Target, a pyridoxamine 5'-phosphate oxidase N-terminal domain-containing protein from Pseudomonadota (possibly one domain of it): MKEVEFASKLVQDYLTGKEVGVLATVNPDGSPLAMPMWFVHDRDVLAMVSQADDMKVSNMRRDPRVGFVVESGGGGSIECIIVQGSVTFLTSESDRSRVGARFIDKYGVHMEKRWNGRSVPESRALFLIQPHRVKVWGALATSD

Starting binder, an 83-residue minibinder: MMELMEIQSDYYMEWKEAVKEGDEKKKEEAGKEFVKKLKKLLKENKDDSRIRYVLEKFLYEVEKNPGEIDEDSLNKLDSLMGI

Co-folded model of the target and the binder:
């Protein structure tokens, strides 16, 4: 397992090729909750959306510490990126429009249909994950 | 997951139209077709554990009453999918 920068080409190329990861949040009693999440990213952060009343959203508002894992999924070389980070919520319409366009670009026009537009709906919580530690495991750890 | 997103978005558009019109028969028929398409997708993807889990859990909740699949139901499906 190798510690790397989130902005590195290795991490950025890997995330570009992946559609779903697992987000870990902390419940009120300290127990973990892990849920599949769609995501977009840039060189600095991950961005995600979830129903505003989901348990994971209330978890992150109370305790912003999260883990996020993206892995190769069956059949091939084992490749995994592990992110430890913290959450910041975004509420502005300009952020909803900017991030919404990124989601539609990545996941397609049916998301625009489900959202009735190109902006993240107000029914969704929009949040960023600031990476604090990023590690690579498996075949990614032996690259360059 | 992209085919599931297409099936869901098509149903959502039909559901919204039926609700706007107050047409309970149209809601029921759209819901039945939605469930049918989800069952077909499940059968076609039984070896994909992620989509199988999502579909099996959602269908368990909604298949008995397809005319009652509303926006809250679709929001739960979104959560199972990770959006």
């Amino acid at each position: 397992m190798k510690e790397v920068e989130f902005a590195s080409k290795l991490v950025q190329d890997y995330l570009t090729g992946k559609e779903v990861g697992v987000l870990a949040t902390v419940n009120p009693d300290g127990s973990p909750l892990a849920m599949p999440m769609w995501f977009v990213h840039d060189r600095d952060v991950l961005a995600m959306v979830s129903q505003a009343d989901d348990m994971k959203v209330s978890n992150m508002r109370r305790d912003p510490r999260v883990g996020f894992v993206v892995e190769s999924g069956g059949g091939g070389s084992i490749e995994c990126i592990i992110v430890q980070g913290s959450v910041t919520f975004l509420t502005s319409e300009s952020d909803r429009s900017r991030v919404g366009a990124r989601f539609i670009d990545k996941y397609g026009v049916h998301m625009e249909k489900r959202w009735n537009g190109r902006s993240v709906p107000e029914s969704r919580a929009l949040f960023l994950i600031q990476p604090h530690r990023v590690k690579v495991w498996g075949a990614l750890a032996t690259s360059d | 997951m992209m085919e599931l997103m297409e099936i869901q978005s098509d149903y959502y558009m039909e559901w919204k139209e039926a609700v706007k019109e107050g047409d309970e028969k149209k809601k029921e028929e759209a819901g039945k077709e939605f469930v049918k398409k989800l069952k077909k997708l499940l059968k076609e993807n039984k070896d994909d554990s992620r989509i199988r889990y999502v579909l099996e859990k959602f269908l368990y909740e909604v298949e008995k009453n397809p005319g009652e699949i509303d926006e809250d139901s679709l929001n739960k499906l979104d959560s199972l999918m990770g959006i």

Structures and binding outcomes alike were computed by prediction; nothing here was measured.

The target site had two characters. One part was greasy and aromatic: W38, with V20, P36 and M37 near it in sequence, and Y107 and M111 on a helix that also carried H110. The other was polar and largely positive: K113, R114 and R124, with N116, Q51 and D54 offering hydrogen bonds.

The starting binder met this site mostly with its first and last helices. On helix 1, M2 and M5 packed against W38, while D10 formed a salt bridge with K113 and Y12 reached R114 and N116. On helix 4, E71 and D78 paired with R114, and D78 also with R124. At the C-terminal end, M81, G82 and I83 lay against W38. This design was the first current lead.

## Candidate 1: M5I/E71F/L74T

Mutant: M5I/E71F/L74T; classification: strongly affinity-reducing, by prediction. In the current lead, the binder's M5 packed on W38, H110 and M111, E71 formed a salt bridge with R114, and L74 made only slight contact with R114. The model could not place this candidate reliably, so its new contacts cannot be read. One likely factor is that phenylalanine has no charge to offer R114, but the three changes came together and the blame cannot be divided. The lead stayed as it was.

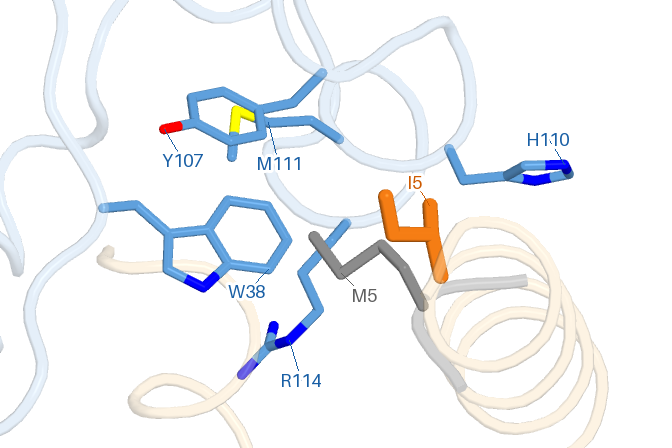
Close-up of M5I laid onto the earlier design's pose, with the old side chain in gray, the new one in orange and target residues W38, Y107, H110, M111 and R114 in blue. These views use one predicted model apiece and draw its polar contacts as dashes; only those that persist from model to model count as bonds in the text.

## Candidate 2: E71V/D78A/L80Y

In comparison to the current lead, the binder carrying E71V/D78A/L80Y showed a large predicted loss of affinity for the target. E71 and D78, both on helix 4, had supplied negative charge to R114, and D78 had also paired with R124. L80 had only grazed P36. Valine and alanine are uncharged, so losing both acids probably hurt, though L80Y may have contributed. No trustworthy pose came back to settle it, and the lead was kept.

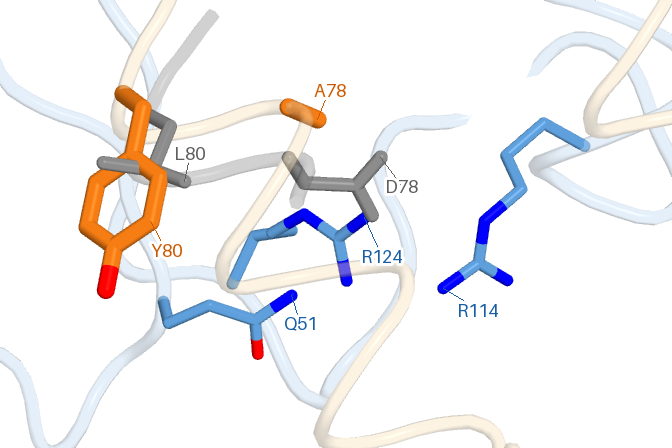
Close-up of D78A and L80Y laid onto the earlier design's pose, with target residues Q51, R114 and R124.

## Candidate 3: E17K

The helix 1 change E17K was predicted to leave binding to the target about as it was. Neither the glutamate nor the lysine that replaced it held any steady contact with the target. That probably explains why even a full reversal of charge mattered so little here. The change was not carried forward.

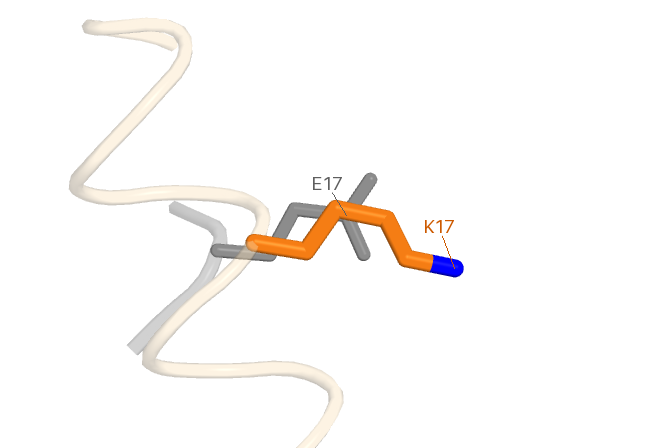
Close-up of E17K, where no target residue is close enough to be drawn.

## Candidate 4: E6R/Y12H/E71K

Under E6R/Y12H/E71K, predicted affinity for the target went down sharply. In the lead, E6 packed on H110, Y12 packed on R114 and N116 with a hydrogen bond to N116, and E71 held its salt bridge with R114. E71K put a positive charge where a negative one had faced an arginine, so repulsion is a reasonable suspicion. With three changes at once and no dependable pose, it remains a suspicion. The lead did not move.

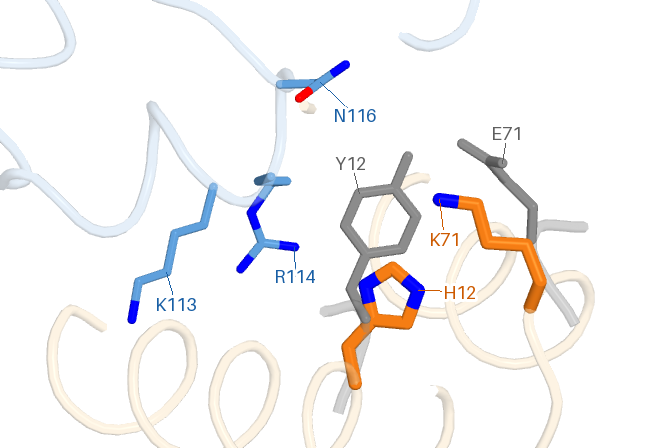
Close-up of Y12H and E71K, with target residues K113, R114 and N116.

## Candidate 5: M5L/E6K/M13V

Bearing the M5L/E6K/M13V substitutions, the binder was predicted to bind the target more strongly, by a plain margin. The altered side chains kept their old partners: L5 packed on W38, H110 and M111 as M5 had, K6 still lay on H110, and V13 still only brushed K113. The differences appeared at their neighbors. M2 gained packing on E19, and Q8 and S9 gained packing on R114, while Y12 lost its hydrogen bond to N116. These contacts do not show which change helped. All three were carried forward in the new lead.

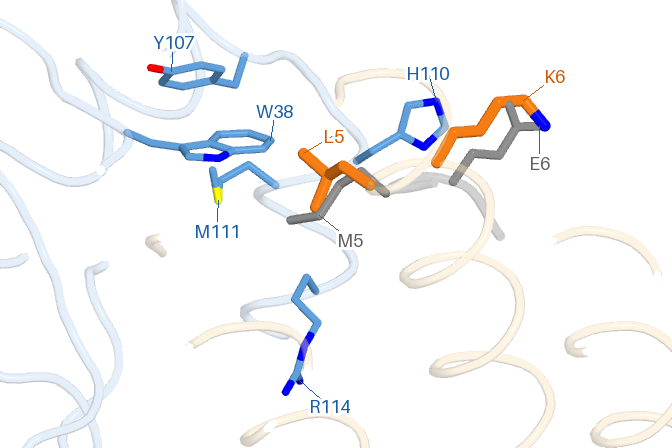
Close-up of M5L and E6K, with target residues W38, Y107, H110, M111 and R114.

## Candidate 6: K6Q/Y12D/D78Y

Mutant: K6Q/Y12D/D78Y; classification: strongly affinity-reducing, by prediction. The lead's K6 packed on H110, Y12 packed on R114, and D78 bridged R114 and R124. Tyrosine at 78 carries no negative charge for those two arginines, which may have been costly. Y12D also removed an aromatic ring from the interface, and the model settled on no reliable pose, so the shares of blame stay unknown. The lead from candidate 5 stood.

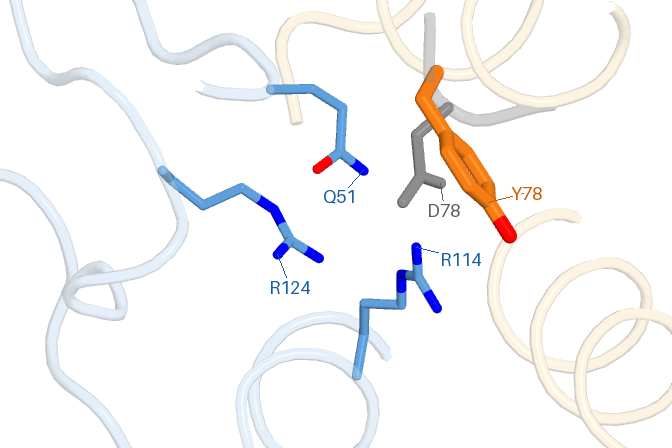
Close-up of D78Y, with target residues Q51, R114 and R124.

## Candidate 7: S79N

In comparison to the current lead, the binder carrying S79N showed essentially no change in predicted affinity for the target. S79, on helix 4, made a hydrogen bond to D54. Asparagine kept that bond and added one to K56, but nearby N75 lost its hydrogen bond to Q51. One bond gained and one lost would fit a level result. Serine stayed in the lead.

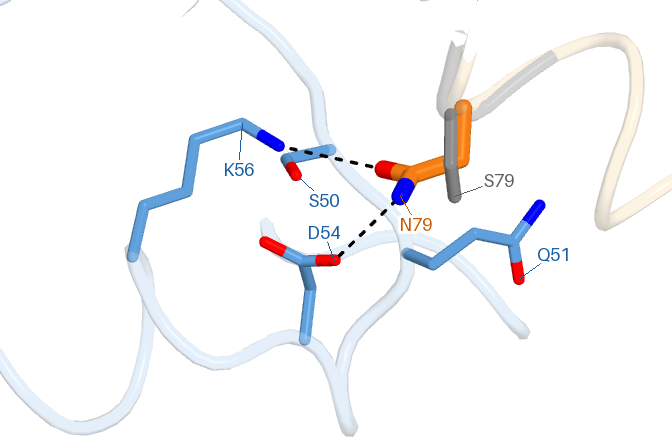
Close-up of S79N, with target residues S50, Q51, D54 and K56.

## Candidate 8: S9A/S79W/L80Y

The joint changes S9A/S79W/L80Y in the binder were predicted to weaken binding to the target. A9 still packed on H110 and K113 but lost the serine's hydrogen bond to H110 and its packing on R114. W79 kept a hydrogen bond to D54 and added packing on M35, while Y80 touched P36 no more than L80 had. Elsewhere, I83 picked up V49 and F103 but gave up its backbone hydrogen bond to R124, and M2 came away from E19 and W38. Alanine cannot replace serine's hydrogen bond, a plausible part of the loss, but not one this trio isolates. The lead held.

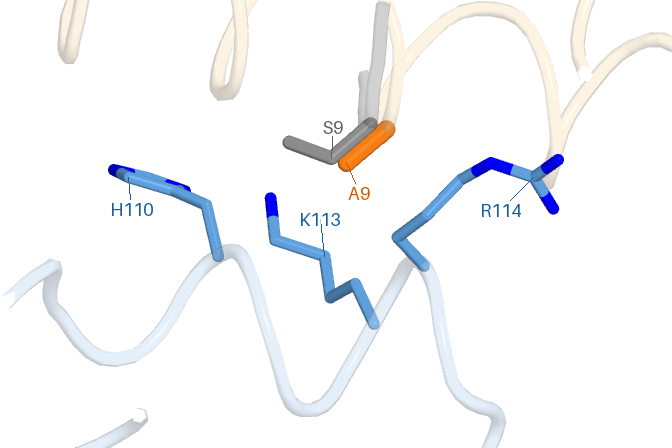
Close-up of S9A, with target residues H110, K113 and R114.

## Candidate 9: R50Y

Under R50Y, predicted affinity for the target went up, again by a plain margin. On helix 3, R50 had barely touched V20. Tyrosine packed on V20 and P36 and formed a hydrogen bond to W38. M1 also gained packing on E19 and V20, and Y12 regained its hydrogen bond to N116, while M2 lost its packing on W38. A likely reason is that an aromatic ring with a hydroxyl suits this mixed patch better than a charged, flexible arginine. As a single change, R50Y earned the credit alone, and it joined the lead.

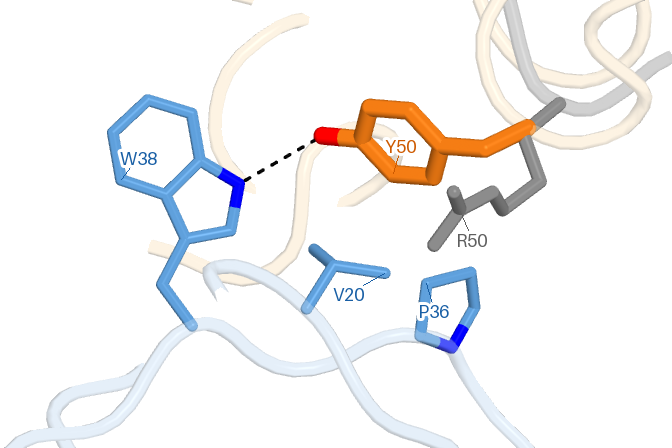
Close-up of R50Y, with target residues V20, P36 and W38.

## Candidate 10: L74V/L80I/I83N

Bearing the L74V/L80I/I83N substitutions, the binder was predicted to bind the target far less strongly. L74 and L80 had only marginal contact, with R114 and P36 respectively, whereas I83 packed on W38. Asparagine is polar and a poorer match for that greasy contact, so I83N is the easiest change to suspect. No confident placement was available to test the idea, and the lead was unchanged.

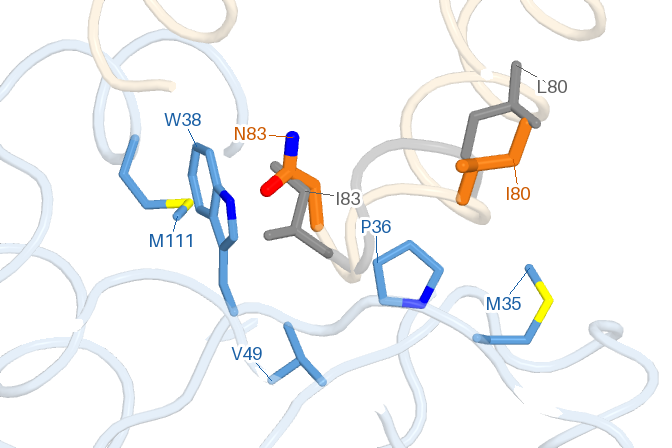
Close-up of I83N and L80I, with target residues M35, P36, W38, V49 and M111.

## Candidate 11: K6E

Mutant: K6E; classification: affinity-neutral, by prediction. This put back the glutamate found in the starting binder. Lysine and glutamate both packed on H110, with no salt bridge recorded for either. The charge at this position therefore seemed to matter little, at least in this background. The lead kept K6.

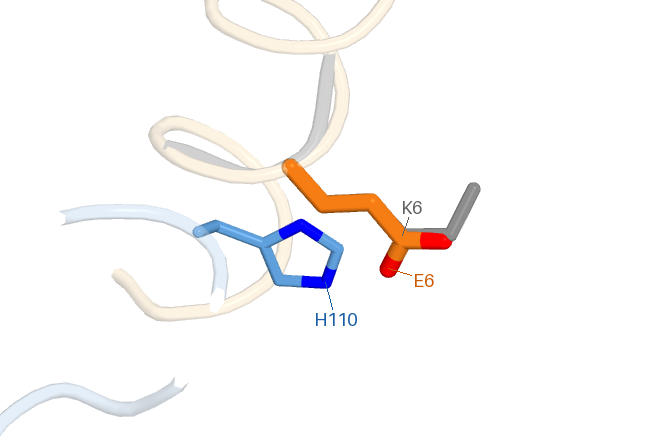
Close-up of K6E, with target residue H110.

## Candidate 12: Y50V

In comparison to the current lead, the binder carrying Y50V showed a plain predicted loss of affinity for the target. V50 still packed on P36 but lost V20 and the hydrogen bond to W38. M1 also let go of E19, and a new backbone hydrogen bond from S79 to K56 did not make up the difference. Valine is smaller than tyrosine and has no hydroxyl, which probably accounts for the thinner contact. Tyrosine remained.

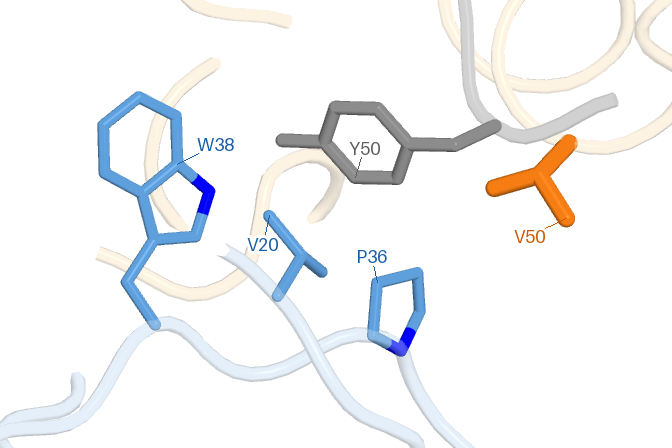
Close-up of Y50V, with target residues V20, P36 and W38.

## Candidate 13: L5F/D78G/I83L

The combined changes L5F/D78G/I83L in the binder were predicted to weaken binding to the target severely. L5 had packed on W38, H110 and M111, D78 had bridged R114 and R124, and I83 had packed on W38. Glycine has no side chain with which to replace the aspartate's charge, a probable cost. The other two changes may have mattered as well, and the model offered no dependable pose. The lead was retained.

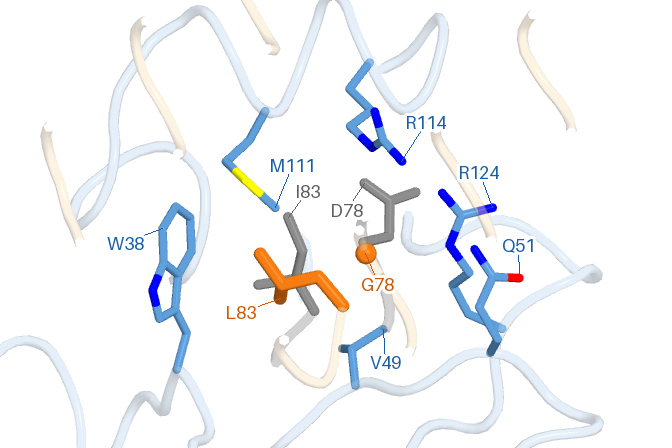
Close-up of I83L and D78G, with target residues W38, V49, Q51, M111, R114 and R124.

## Candidate 14: Q8E

Under Q8E, predicted affinity for the target held about steady. Q8 had only skimmed R114, while E8 packed on it and formed a salt bridge. On paper that looks like an improvement. Perhaps the extra charge added little because D78 already paired with R114. It is a useful caution: a new contact in a model is not the same as a predicted gain. Q8 stayed.

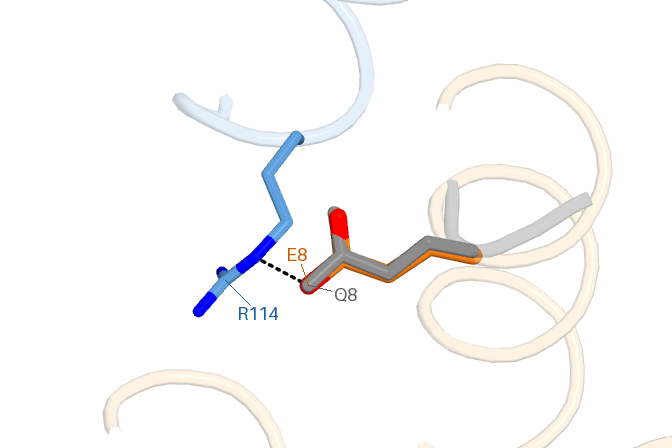
Close-up of Q8E, with target residue R114.

## Candidate 15: L5M/Y50F/M81F

Bearing the L5M/Y50F/M81F substitutions, the binder was predicted to bind the target far less strongly. This time the pose could be read. M5 kept W38 and H110 but lost M111. F50 still packed on V20 and P36 but, lacking tyrosine's hydroxyl, lost the hydrogen bond to W38. F81 packed on W38 without the backbone hydrogen bond M81 had made there. S9 also lost R114, while E71 gained a salt bridge with it. Several W38 contacts thinned together, so no one change can be singled out. The lead stayed put.

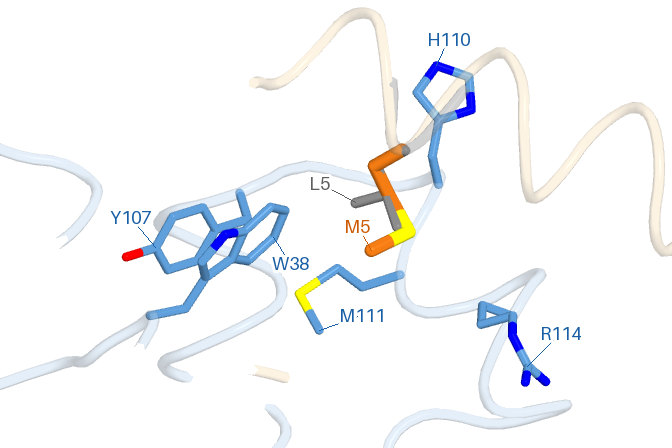
Close-up of L5M, with target residues W38, Y107, H110, M111 and R114.

## Candidate 16: Y50M

Mutant: Y50M; classification: affinity-reducing, by prediction, and plainly so. M50 kept the packing on V20 and P36 but not the hydrogen bond to W38. Nearby, M1 lost E19 and Y53 lost P36, while M2 regained W38. Methionine is greasy enough for the packing but has no hydroxyl, so grease alone was probably not sufficient at this position. Y50 was kept.

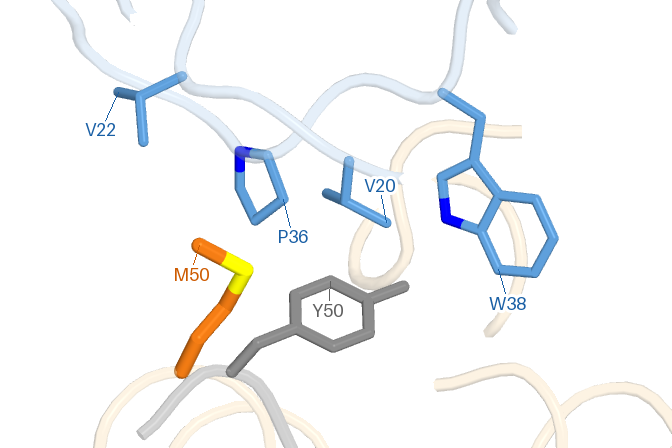
Close-up of Y50M, with target residues V20, V22, P36 and W38.

## Candidate 17: M2K/S9D/Y50F

In comparison to the current lead, the binder carrying M2K/S9D/Y50F showed a large predicted loss of affinity for the target. M2 had packed on Y107, S9 had made a hydrogen bond to H110 and packed on H110, K113 and R114, and Y50 had made its usual contacts with V20, P36 and W38. M2K placed a charge where a greasy side chain had met an aromatic one, a likely mismatch. Without a reliable pose, the three effects cannot be separated. The lead was unaltered.

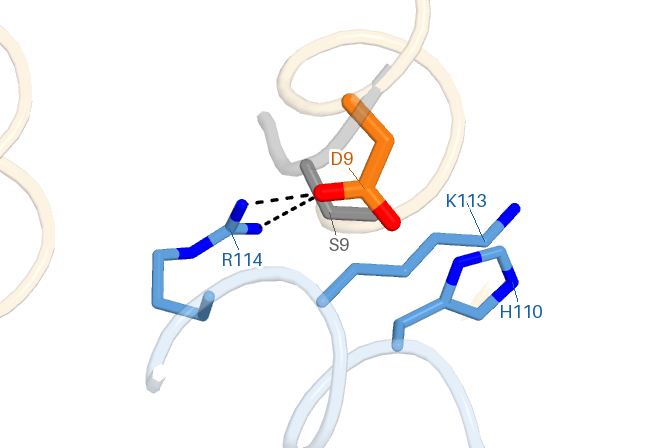
Close-up of S9D, with target residues H110, K113 and R114.

## Candidate 18: G82L

The C-terminal loop change G82L in the binder was predicted to weaken binding to the target severely. G82 had joined W38 through a hydrogen bond between the two backbones. Leucine adds a bulky side chain where glycine has none, and that bulk may not fit so close to the target. The new pose was too uncertain to confirm this, but the change was made alone, so the predicted loss belongs to it. The lead kept its glycine.

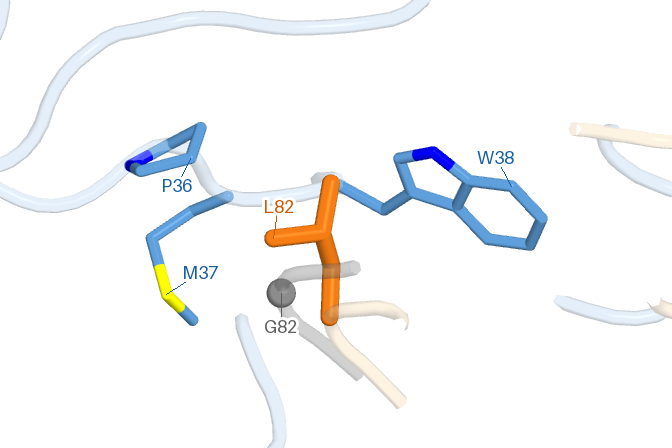
Close-up of G82L, with target residues P36, M37 and W38.

## The final design

The best design overall was the lead set by candidate 9. It carried M5L, E6K, M13V and R50Y, and was predicted to bind far better than the starting binder.

Final binder: MMELLKIQSDYYVEWKEAVKEGDEKKKEEAGKEFVKKLKKLLKENKDDSYIRYVLEKFLYEVEKNPGEIDEDSLNKLDSLMGI

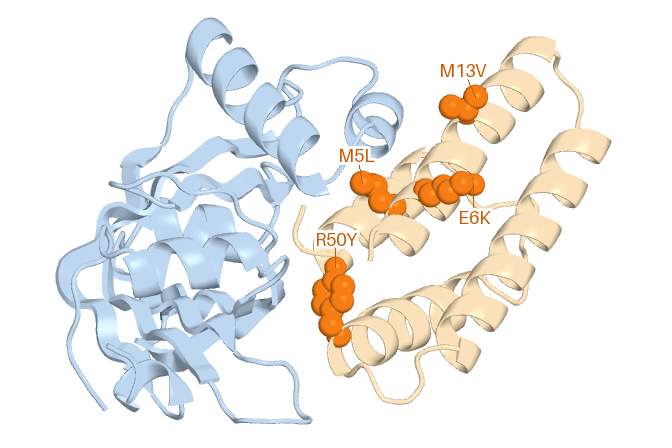
The whole final complex, with the target in pale blue, the binder in pale orange and the side chains that differ from the start as orange spheres.

## What this target wants from a binder

The predictions favor a binder that covers W38 and its greasy neighbors while keeping negative charge near the arginines.

The clearest lessons come from changes made alone. Position 50 favored tyrosine, which combined packing on V20 and P36 with a hydrogen bond to W38; arginine, valine and methionine all ranked lower there. Phenylalanine appeared only in poor combinations, so its own effect is unknown. Position 82 favored glycine, and leucine there should be avoided.

Other lessons are more tentative. D78 served R114 and R124, and every candidate that replaced it fared much worse, always with other changes present. Keeping an acid there is the prudent choice. Greasy side chains suited positions 2, 5 and 83 in the leads, facing W38, Y107 and M111. At position 5, leucine arrived with a gain, but in company. S9 and Y12 are also worth keeping for their contacts with H110, R114 and N116, though neither was tested alone.

Some positions were forgiving. Position 17 tolerated a charge reversal, position 6 accepted lysine or glutamate, position 8 accepted glutamine or glutamate, and position 79 accepted serine or asparagine. Effort is better spent on the contacts around W38, without giving up the acid that faces the arginines.